# Side-chain changes in a nanobody designed against a bacterial VOC family protein

Target, a bacterial VOC family protein: MEARFGHVNLVARDWRALAAFYIRVFGCSLVPPERDYQGPELSAGTGVPEAALRGVHLRLPGLGSEGPTLEIYEYAQELDRPPSAANRHGFGHLAFAVPDVEAARSIVLGEGGEPVGDVVTLQTSDGRHVTWAYVTDPEGNILELQSWAPA

Starting nanobody (the binder, numbered sequentially along the chain): QVQLVESGGGLVQPGGSLRLSCVASGFTISSIRNISLGWFRQAPGKEREGLSLILKGDPSITSYSDSVKGRFTISRDNAKNTVYLQMNSLKPEDTAVYYCVAFISSKGKEYDYWGQGTQVTVSS

Backbone model:
């Protein structure tokens, strides 16, 4: 089987506000059209009774116009989730490479995100340095901010 | 019946400014639930490039391509059924045909409507 990475999805409490965050902070761009789906085929496909959703795709930065998207959907019927934790089973985090992790962290926190841990720098086995930090978006999804420097 | 008509193109020197207008007819922008409006451009021999989009339901949500971010601004005027592209600090590489576009989703189907385009030429 041959596969190509298509997108990652976030299920949002407020898809408009969350999309605006990723556009403003990370430079994602809208992929039209706005999605507005419902009906028995959606319910069958998702396994959600009487499924209805709205949302949008955002093109992730740095990979061109045919690169992967971030799909942000808000369902009419929502389920709560456990609090975020870096070591919780499941999808852990998305990572964005940024020029300056301290500056990016400050921007994220100013846009409604929360800290998860401190900014740290590690030397990897190839001698390079990675500076990184975990934060959340405004809905508690964990993000990694990272920057690389030569050895 | 749906029609988008661009205007405001022309010849401009590097560093100059232009404002493009796109008037919609055959529909009212504010009456369509799931509409996104925007601008694309196509330079000779190149693929069409998306520049900016604005969501109807939240006009404060806009996105810009990296090539125009900080220089171009999309806006709309619902009373005039019009979307605008303000282009500042123009460069020769901005030379292209500029298209207004509307993306609509309805009843599980997706539609796009394009204007005829307006030429922008940035040259000394």
């Amino acid at each position: 089987m041959e596969a190509r990475f298509g997108h990652v999805n976030l299920v949002a409490r407020d898809w408009r506000a969350l999309a605006a965050f990723y556009i403003r902070v990370f430079g994602c761009s809208l992929v039209p059209p706005e999605r507005d789906y419902q009906g028995p085929e959606l319910s069958a496909g998702t396994g959600v009774p009487e499924a209805a959703l709205r949302g949008v795709h955002l093109r992730l930065p740095g990979l061109g116009s045919e690169g992967p998207t971030l799909e942000i959907y808000e369902y009419a019927q929502e389920l709560d989730r456990p609090p975020s934790a870096a070591n919780r089973h499941g999808f852990g985090h998305l990572a964005f490479a940024v020029p300056d992790v301290e500056a990016a962290r400050s921007i994220v926190l100013g846009e409604g995100g929360e800290p998860v841990g401190d900014v740290v720098t590690l030397q990897t086995s190839d001698g390079r340095h990675v500076t990184w930090a975990y934060v959340t978006d405004p809905e508690g999804n964990i993000l990694e901010l990272q920057s690389w420097a030569p050895a | 019946q749906v029609q988008l008509v661009e205007s405001g193109g022309g010849l401009v020197q590097p560093g100059g400014s232009l404002r493009l207008s796109c008037v919609a007819s055959g529909f009212t922008i504010s009456s369509i639930r799931n509409i996104s409006l925007g601008w694309f451009r196509q330079a000779p021999g190149k693929e069409r490039e998306g520049l900016s989009l604005i969501l109807k339901g939240d006009p404060s949500i806009t996105s810009y391509s990296d090539s125009v971010k900080g220089r171009f601004t999309i806006s709309r005027d619902n009373a005039k059924n019009t979307v605008y592209l303000q282009m500042n600090s123009l460069k020769p590489e901005d030379t292209a045909v500029y298209y207004c576009v509307a993306f609509i989703s309805s009843k599980g189907k997706e539609y796009d409507y394009w204007g005829q385009g307006t030429q922008v030429t940035v040259s000394s």

All structures and binding outcomes described here were estimated by computation, and none was measured.

## Contacts across the three binding loops

I61S, in the binder's CDR2, was predicted to be severely damaging. Ile61 had rested against Arg16 and Ala20 in a target helix, and with serine the binder could not be placed reliably. The small polar side chain probably could not replace that nonpolar contact.

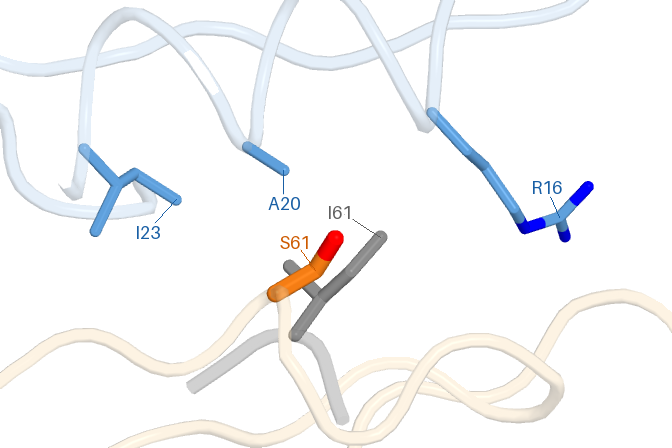
I61S beside target Arg16, Ala20 and Ile23, with the old side chain in gray, the new one in orange and target residues in blue. Only one of the repeated predictions is pictured each time, with dashes for its possible hydrogen bonds; a bond that most other predictions lack is treated as absent in the text.

R33T, in CDR1, was predicted to be tolerated but offered no gain, so the starting design remained the baseline. Arg33 had formed a salt bridge with target Asp36 while lying against the similarly charged Arg54, whereas threonine made no lasting contact. The loss of an attraction may have been offset by relief from a repulsion.

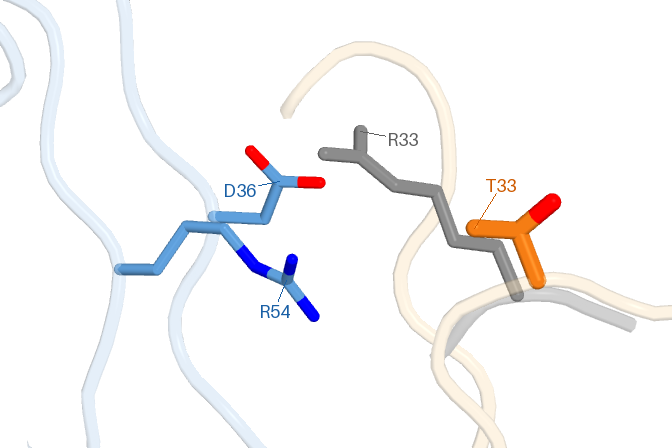
R33T with target Asp36 and Arg54.

The CDR3 mutant S105H was predicted to bind more weakly. Ser105 had hydrogen-bonded to the backbone of target Glu34, and histidine left the binding geometry uncertain. An imidazole ring may be too large for a position where a short hydroxyl reaches the target's main chain.

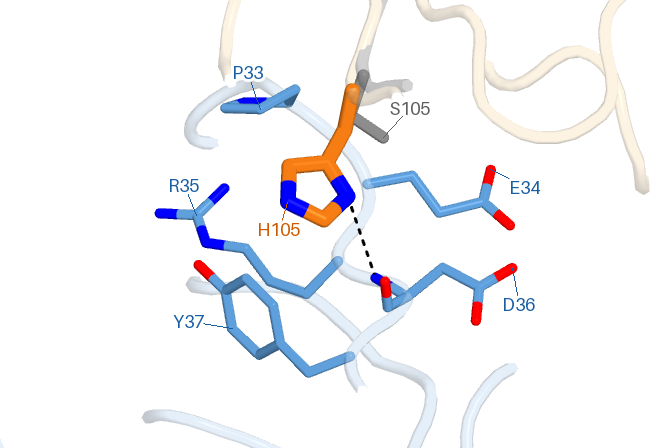
S105H with the target segment from Pro33 to Tyr37.

E110A, also in CDR3, came out far behind in the prediction. Glu110 had lain against target Pro33 and hydrogen-bonded to Tyr37, and the mutant gave no dependable model of the complex. Alanine presumably lacked the reach for either interaction.

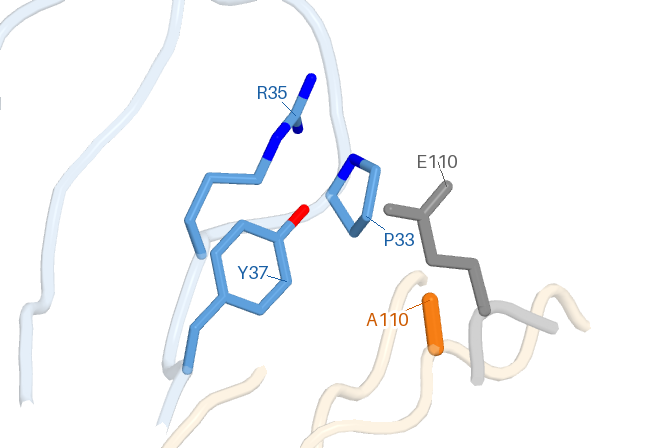
E110A with target Pro33, Arg35 and Tyr37.

The predicted effect of T62W, in CDR2, was strongly negative. Thr62 had only grazed target Ile23, yet with tryptophan the binder's placement became doubtful. So slight a contact does not explain the result, although the bulky indole may have disturbed its neighbours in the binder.

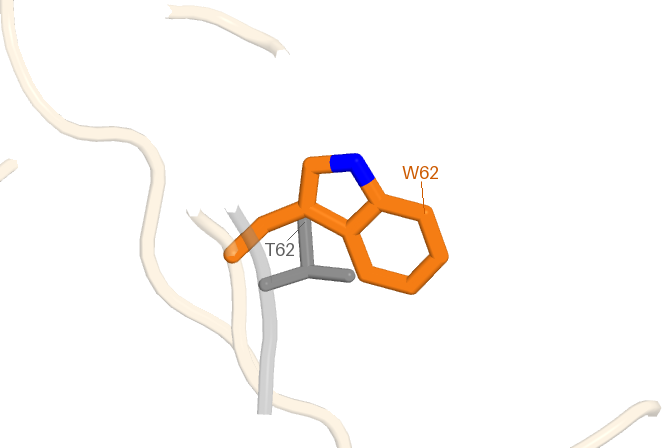
T62W, with no target residue close enough to be drawn.

## CDR3 and the target's proline loop

F103I was predicted to impair binding greatly. The binder's Phe103 had covered target Pro32 and Pro33, and no convincing arrangement emerged with isoleucine. Aromatic faces pair well with proline rings, an interaction that a branched aliphatic side chain probably reproduced poorly.

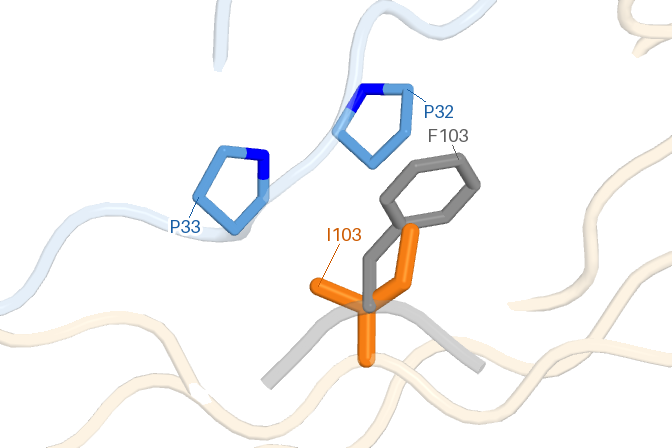
F103I with target Pro32 and Pro33.

F103M was predicted to bind far more weakly. With methionine in place of the ring that had met the two prolines, the complex was again poorly defined. This suggested that hydrophobicity was insufficient here, even in a flexible side chain.

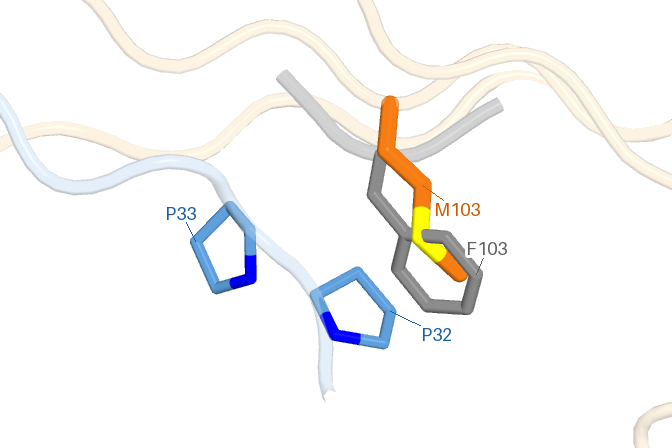
F103M with target Pro32 and Pro33.

S106D was predicted to be advantageous and became the first change carried into the baseline. Neither serine nor aspartate at this CDR3 position made a persistent contact with the target, so the contacts do not account for the gain.

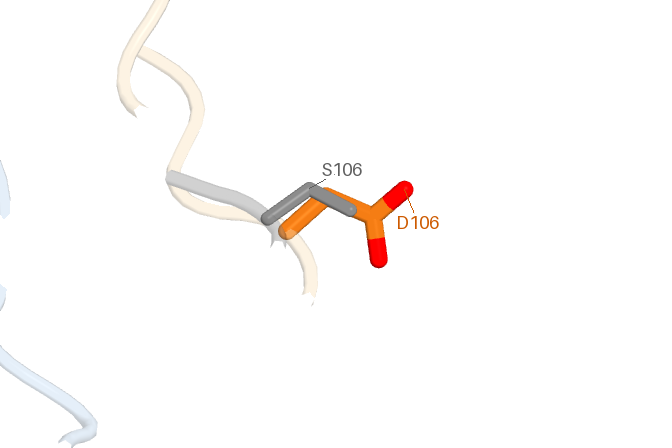
S106D, with no target residue near enough to be shown.

## CDR2 beside target Arg16

D58E was predicted to improve binding greatly and joined S106D in the baseline. Both aspartate and glutamate only brushed target Arg16, but in the mutant the backbones of binder Lys56 and Pro59 gained hydrogen bonds to that arginine. Binder Glu110 meanwhile lost its hydrogen bond to target Tyr37. The benefit was probably indirect, with the longer side chain letting CDR2 present its backbone to Arg16.

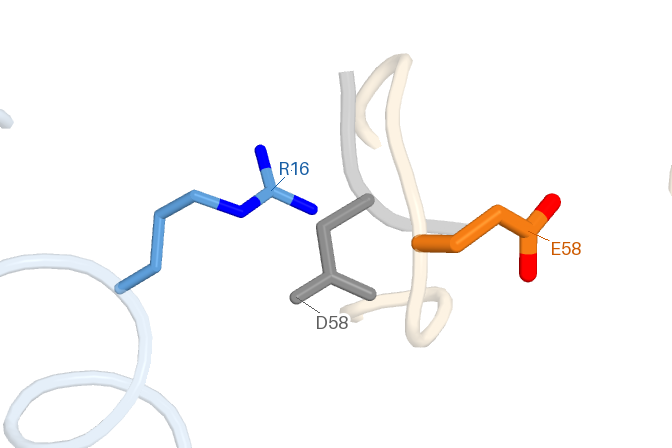
D58E with target Arg16.

G57K came out behind this new baseline in the prediction. Gly57 had scarcely met target Arg16, whereas lysine lay against it and formed a hydrogen bond through its own backbone. Binder Ile61 also gained contact with target Leu30. However, the change brought two positive charges together and removed the Lys56 backbone bond to Arg16, costs that apparently outweighed the additions.

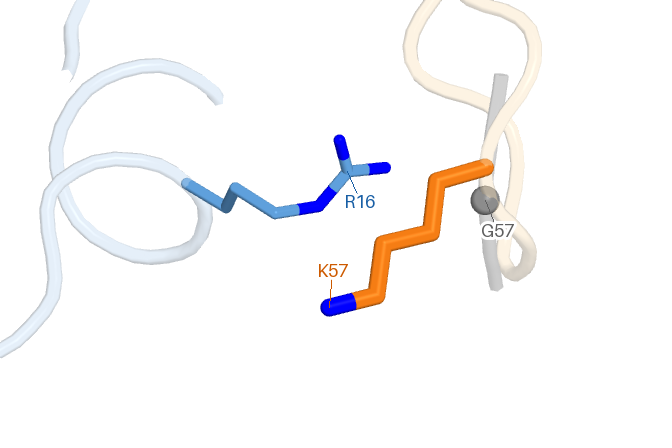
G57K with target Arg16.

## CDR1 beside the target's strands

The predicted effect of R33D was neutral, and the change was not kept. The salt bridge to target Asp36 and the unfavourable closeness to Arg54 gave way to a marginal contact with Glu34. The backbones of binder Lys107 and Gly108 gained hydrogen bonds to Asp36, but binder Asp106 came near that same acidic residue, and Pro59 lost its bond to target Arg16. These shifts may have roughly cancelled.

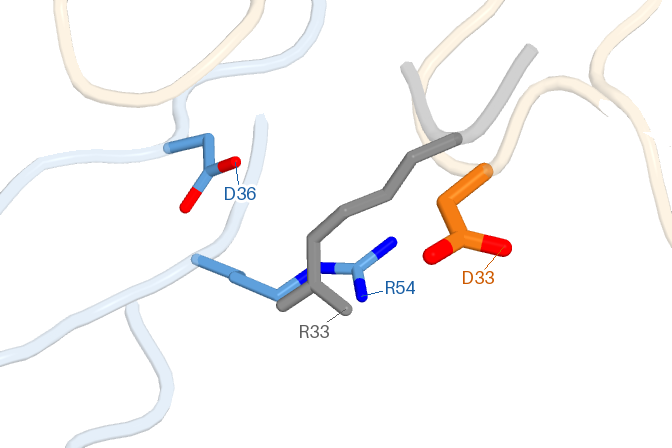
R33D with target Asp36 and Arg54.

R33Y was predicted to be damaging. Tyrosine gave up the salt bridge to target Asp36 and found no stable partner. Threonine had done the same without penalty in the starting design, so the contacts alone leave this outcome unexplained. The aromatic bulk may have suited the loop poorly.

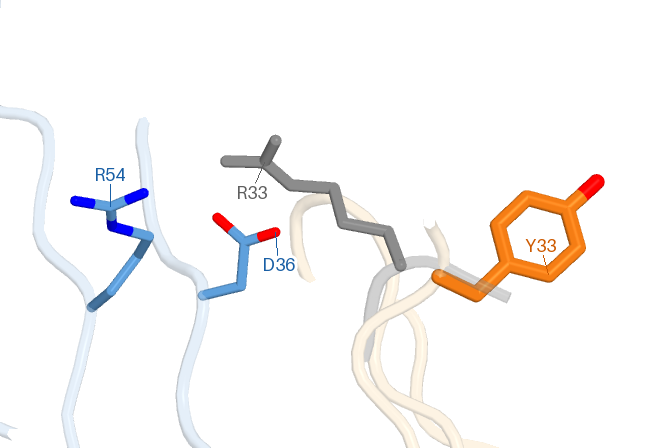
R33Y with target Asp36 and Arg54.

## Packing at the proline loop and the helix

F103V was predicted to bind more weakly than the baseline. Valine still touched target Pro32 and Pro33, and binder Ile61 gained contact with target Leu30. The smaller side chain probably covered the prolines less effectively than a flat ring.

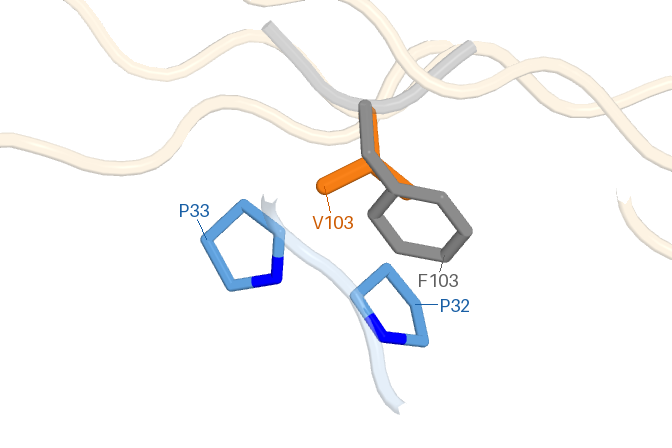
F103V with target Pro32 and Pro33.

For G57V, the predicted effect was strongly negative. Valine settled against target Arg16, binder Ile61 regained contact with target Ala20, and Glu110 recovered its bond to target Tyr37. However, both Lys56 and Pro59 lost their backbone bonds to Arg16. Since lysine had also disrupted one of these bonds, glycine may permit a CDR2 conformation that larger residues hinder.

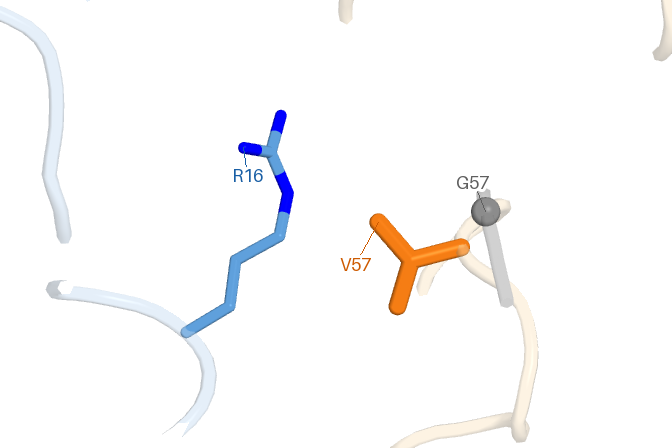
G57V with target Arg16.

E110I was predicted to impair binding. Isoleucine preserved the contact with target Pro33, and binder Ile61 added one with target Leu30. The hydrogen bond to Tyr37 was already absent from this baseline, so no lost contact explains the decline. Taken with E110A, the result suggested a preference for glutamate's length or polarity.

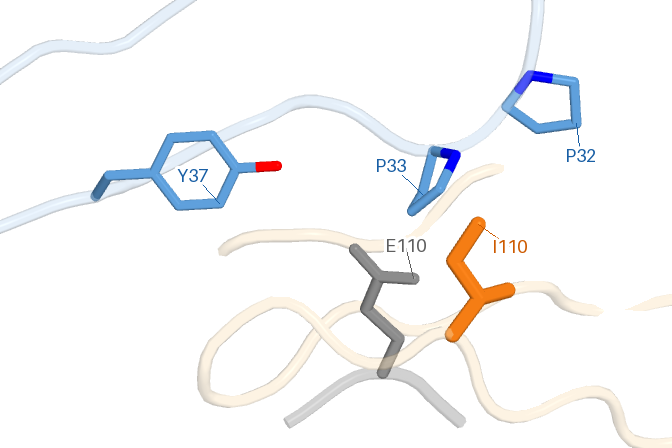
E110I with target Pro32, Pro33 and Tyr37.

I61G fell far behind in the prediction. The baseline's Ile61 had leaned on target Arg16, and without this side chain no trustworthy binding mode was found. As with serine, the likely cause was loss of nonpolar surface against the helix, perhaps compounded by glycine's flexibility.

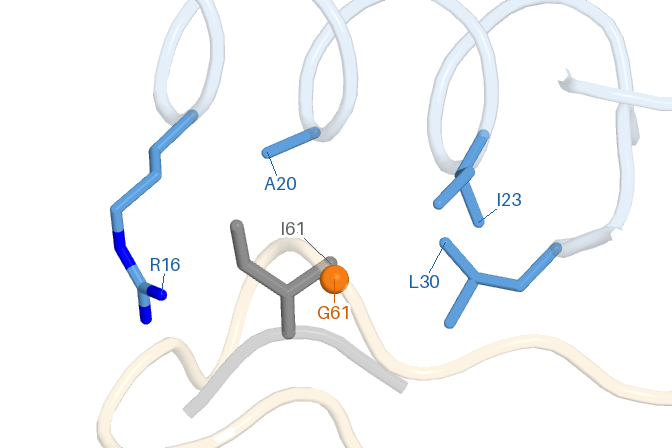
I61G laid onto the earlier design's pose, with target Arg16, Ala20, Ile23 and Leu30.

## The target segment from Pro32 to Asp36

The CDR1 mutant N34S was predicted to bind more tightly and became the baseline. Serine kept asparagine's hydrogen bonds to target Asp36 and Arg54, and it nestled against Glu34 as well as Asp36. Elsewhere, the backbone of binder Arg33 gained a hydrogen bond to Arg54, Ile61 returned to target Ala20, and Glu110 bonded to target Tyr37 again. The shorter polar side chain may have allowed a closer fit across the interface.

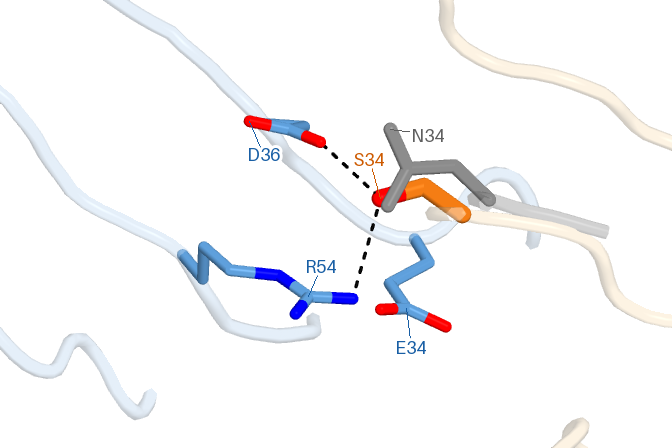
N34S with target Glu34, Asp36 and Arg54.

F103I, repeated on this baseline, was predicted to be damaging. This time isoleucine lay against target Pro32 and Pro33, but packing was lost between binder Ser34, Ile61 and Ser63 and target Asp36, Ala20 and Ile23, respectively. Phenylalanine may therefore help to seat the whole binder.

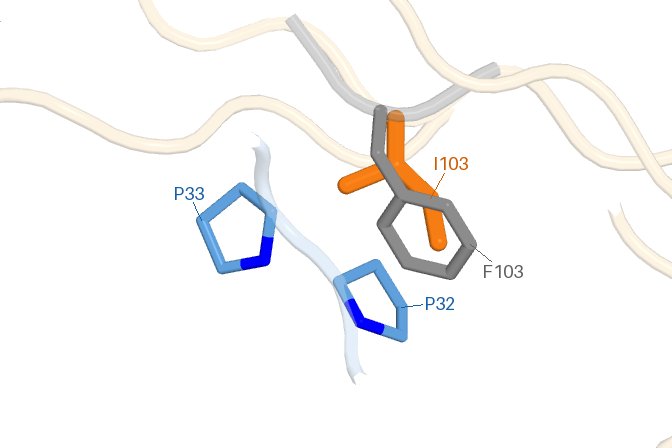
F103I with target Pro32 and Pro33.

## The complete interface

The best design combined N34S, D58E and S106D. It was predicted to bind far more tightly than the starting nanobody, and its interface was modelled with confidence.

Final nanobody: QVQLVESGGGLVQPGGSLRLSCVASGFTISSIRSISLGWFRQAPGKEREGLSLILKGEPSITSYSDSVKGRFTISRDNAKNTVYLQMNSLKPEDTAVYYCVAFISDKGKEYDYWGQGTQVTVSS

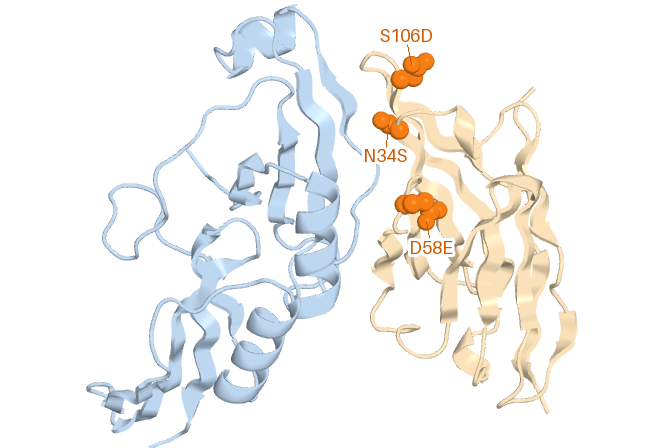
The whole final complex, with the target in pale blue, the binder in pale orange and the side chains changed by N34S, D58E and S106D as orange spheres.

Against this target, the predictions favor a nonpolar centre bordered by hydrogen bonds. They prefer the aromatic ring of binder Phe103 over target Pro32 and Pro33, and a substantial hydrophobic side chain such as Ile61 against target Arg16 and Ala20. Binder Leu53, Leu55 and framework Ser63 completed the modelled surface around target Leu30, although they were never varied.

Along the target's Glu34 to Tyr37 segment, the predictions favor small hydrogen-bonding side chains at binder positions 34 and 105, with glutamate at 110. Aspartate is preferred at 106 despite having no steady partner. Near target Arg16, binder Gly57 and Glu58 are favored, probably because they let the CDR2 backbone bond to the arginine. Binder position 33 is more permissive, accepting threonine or aspartate in place of arginine.

The predictions disfavor aliphatic replacements for Phe103, small residues at 61, lysine or valine at 57, nonpolar residues at 110, and bulky rings at 33, 62 or 105.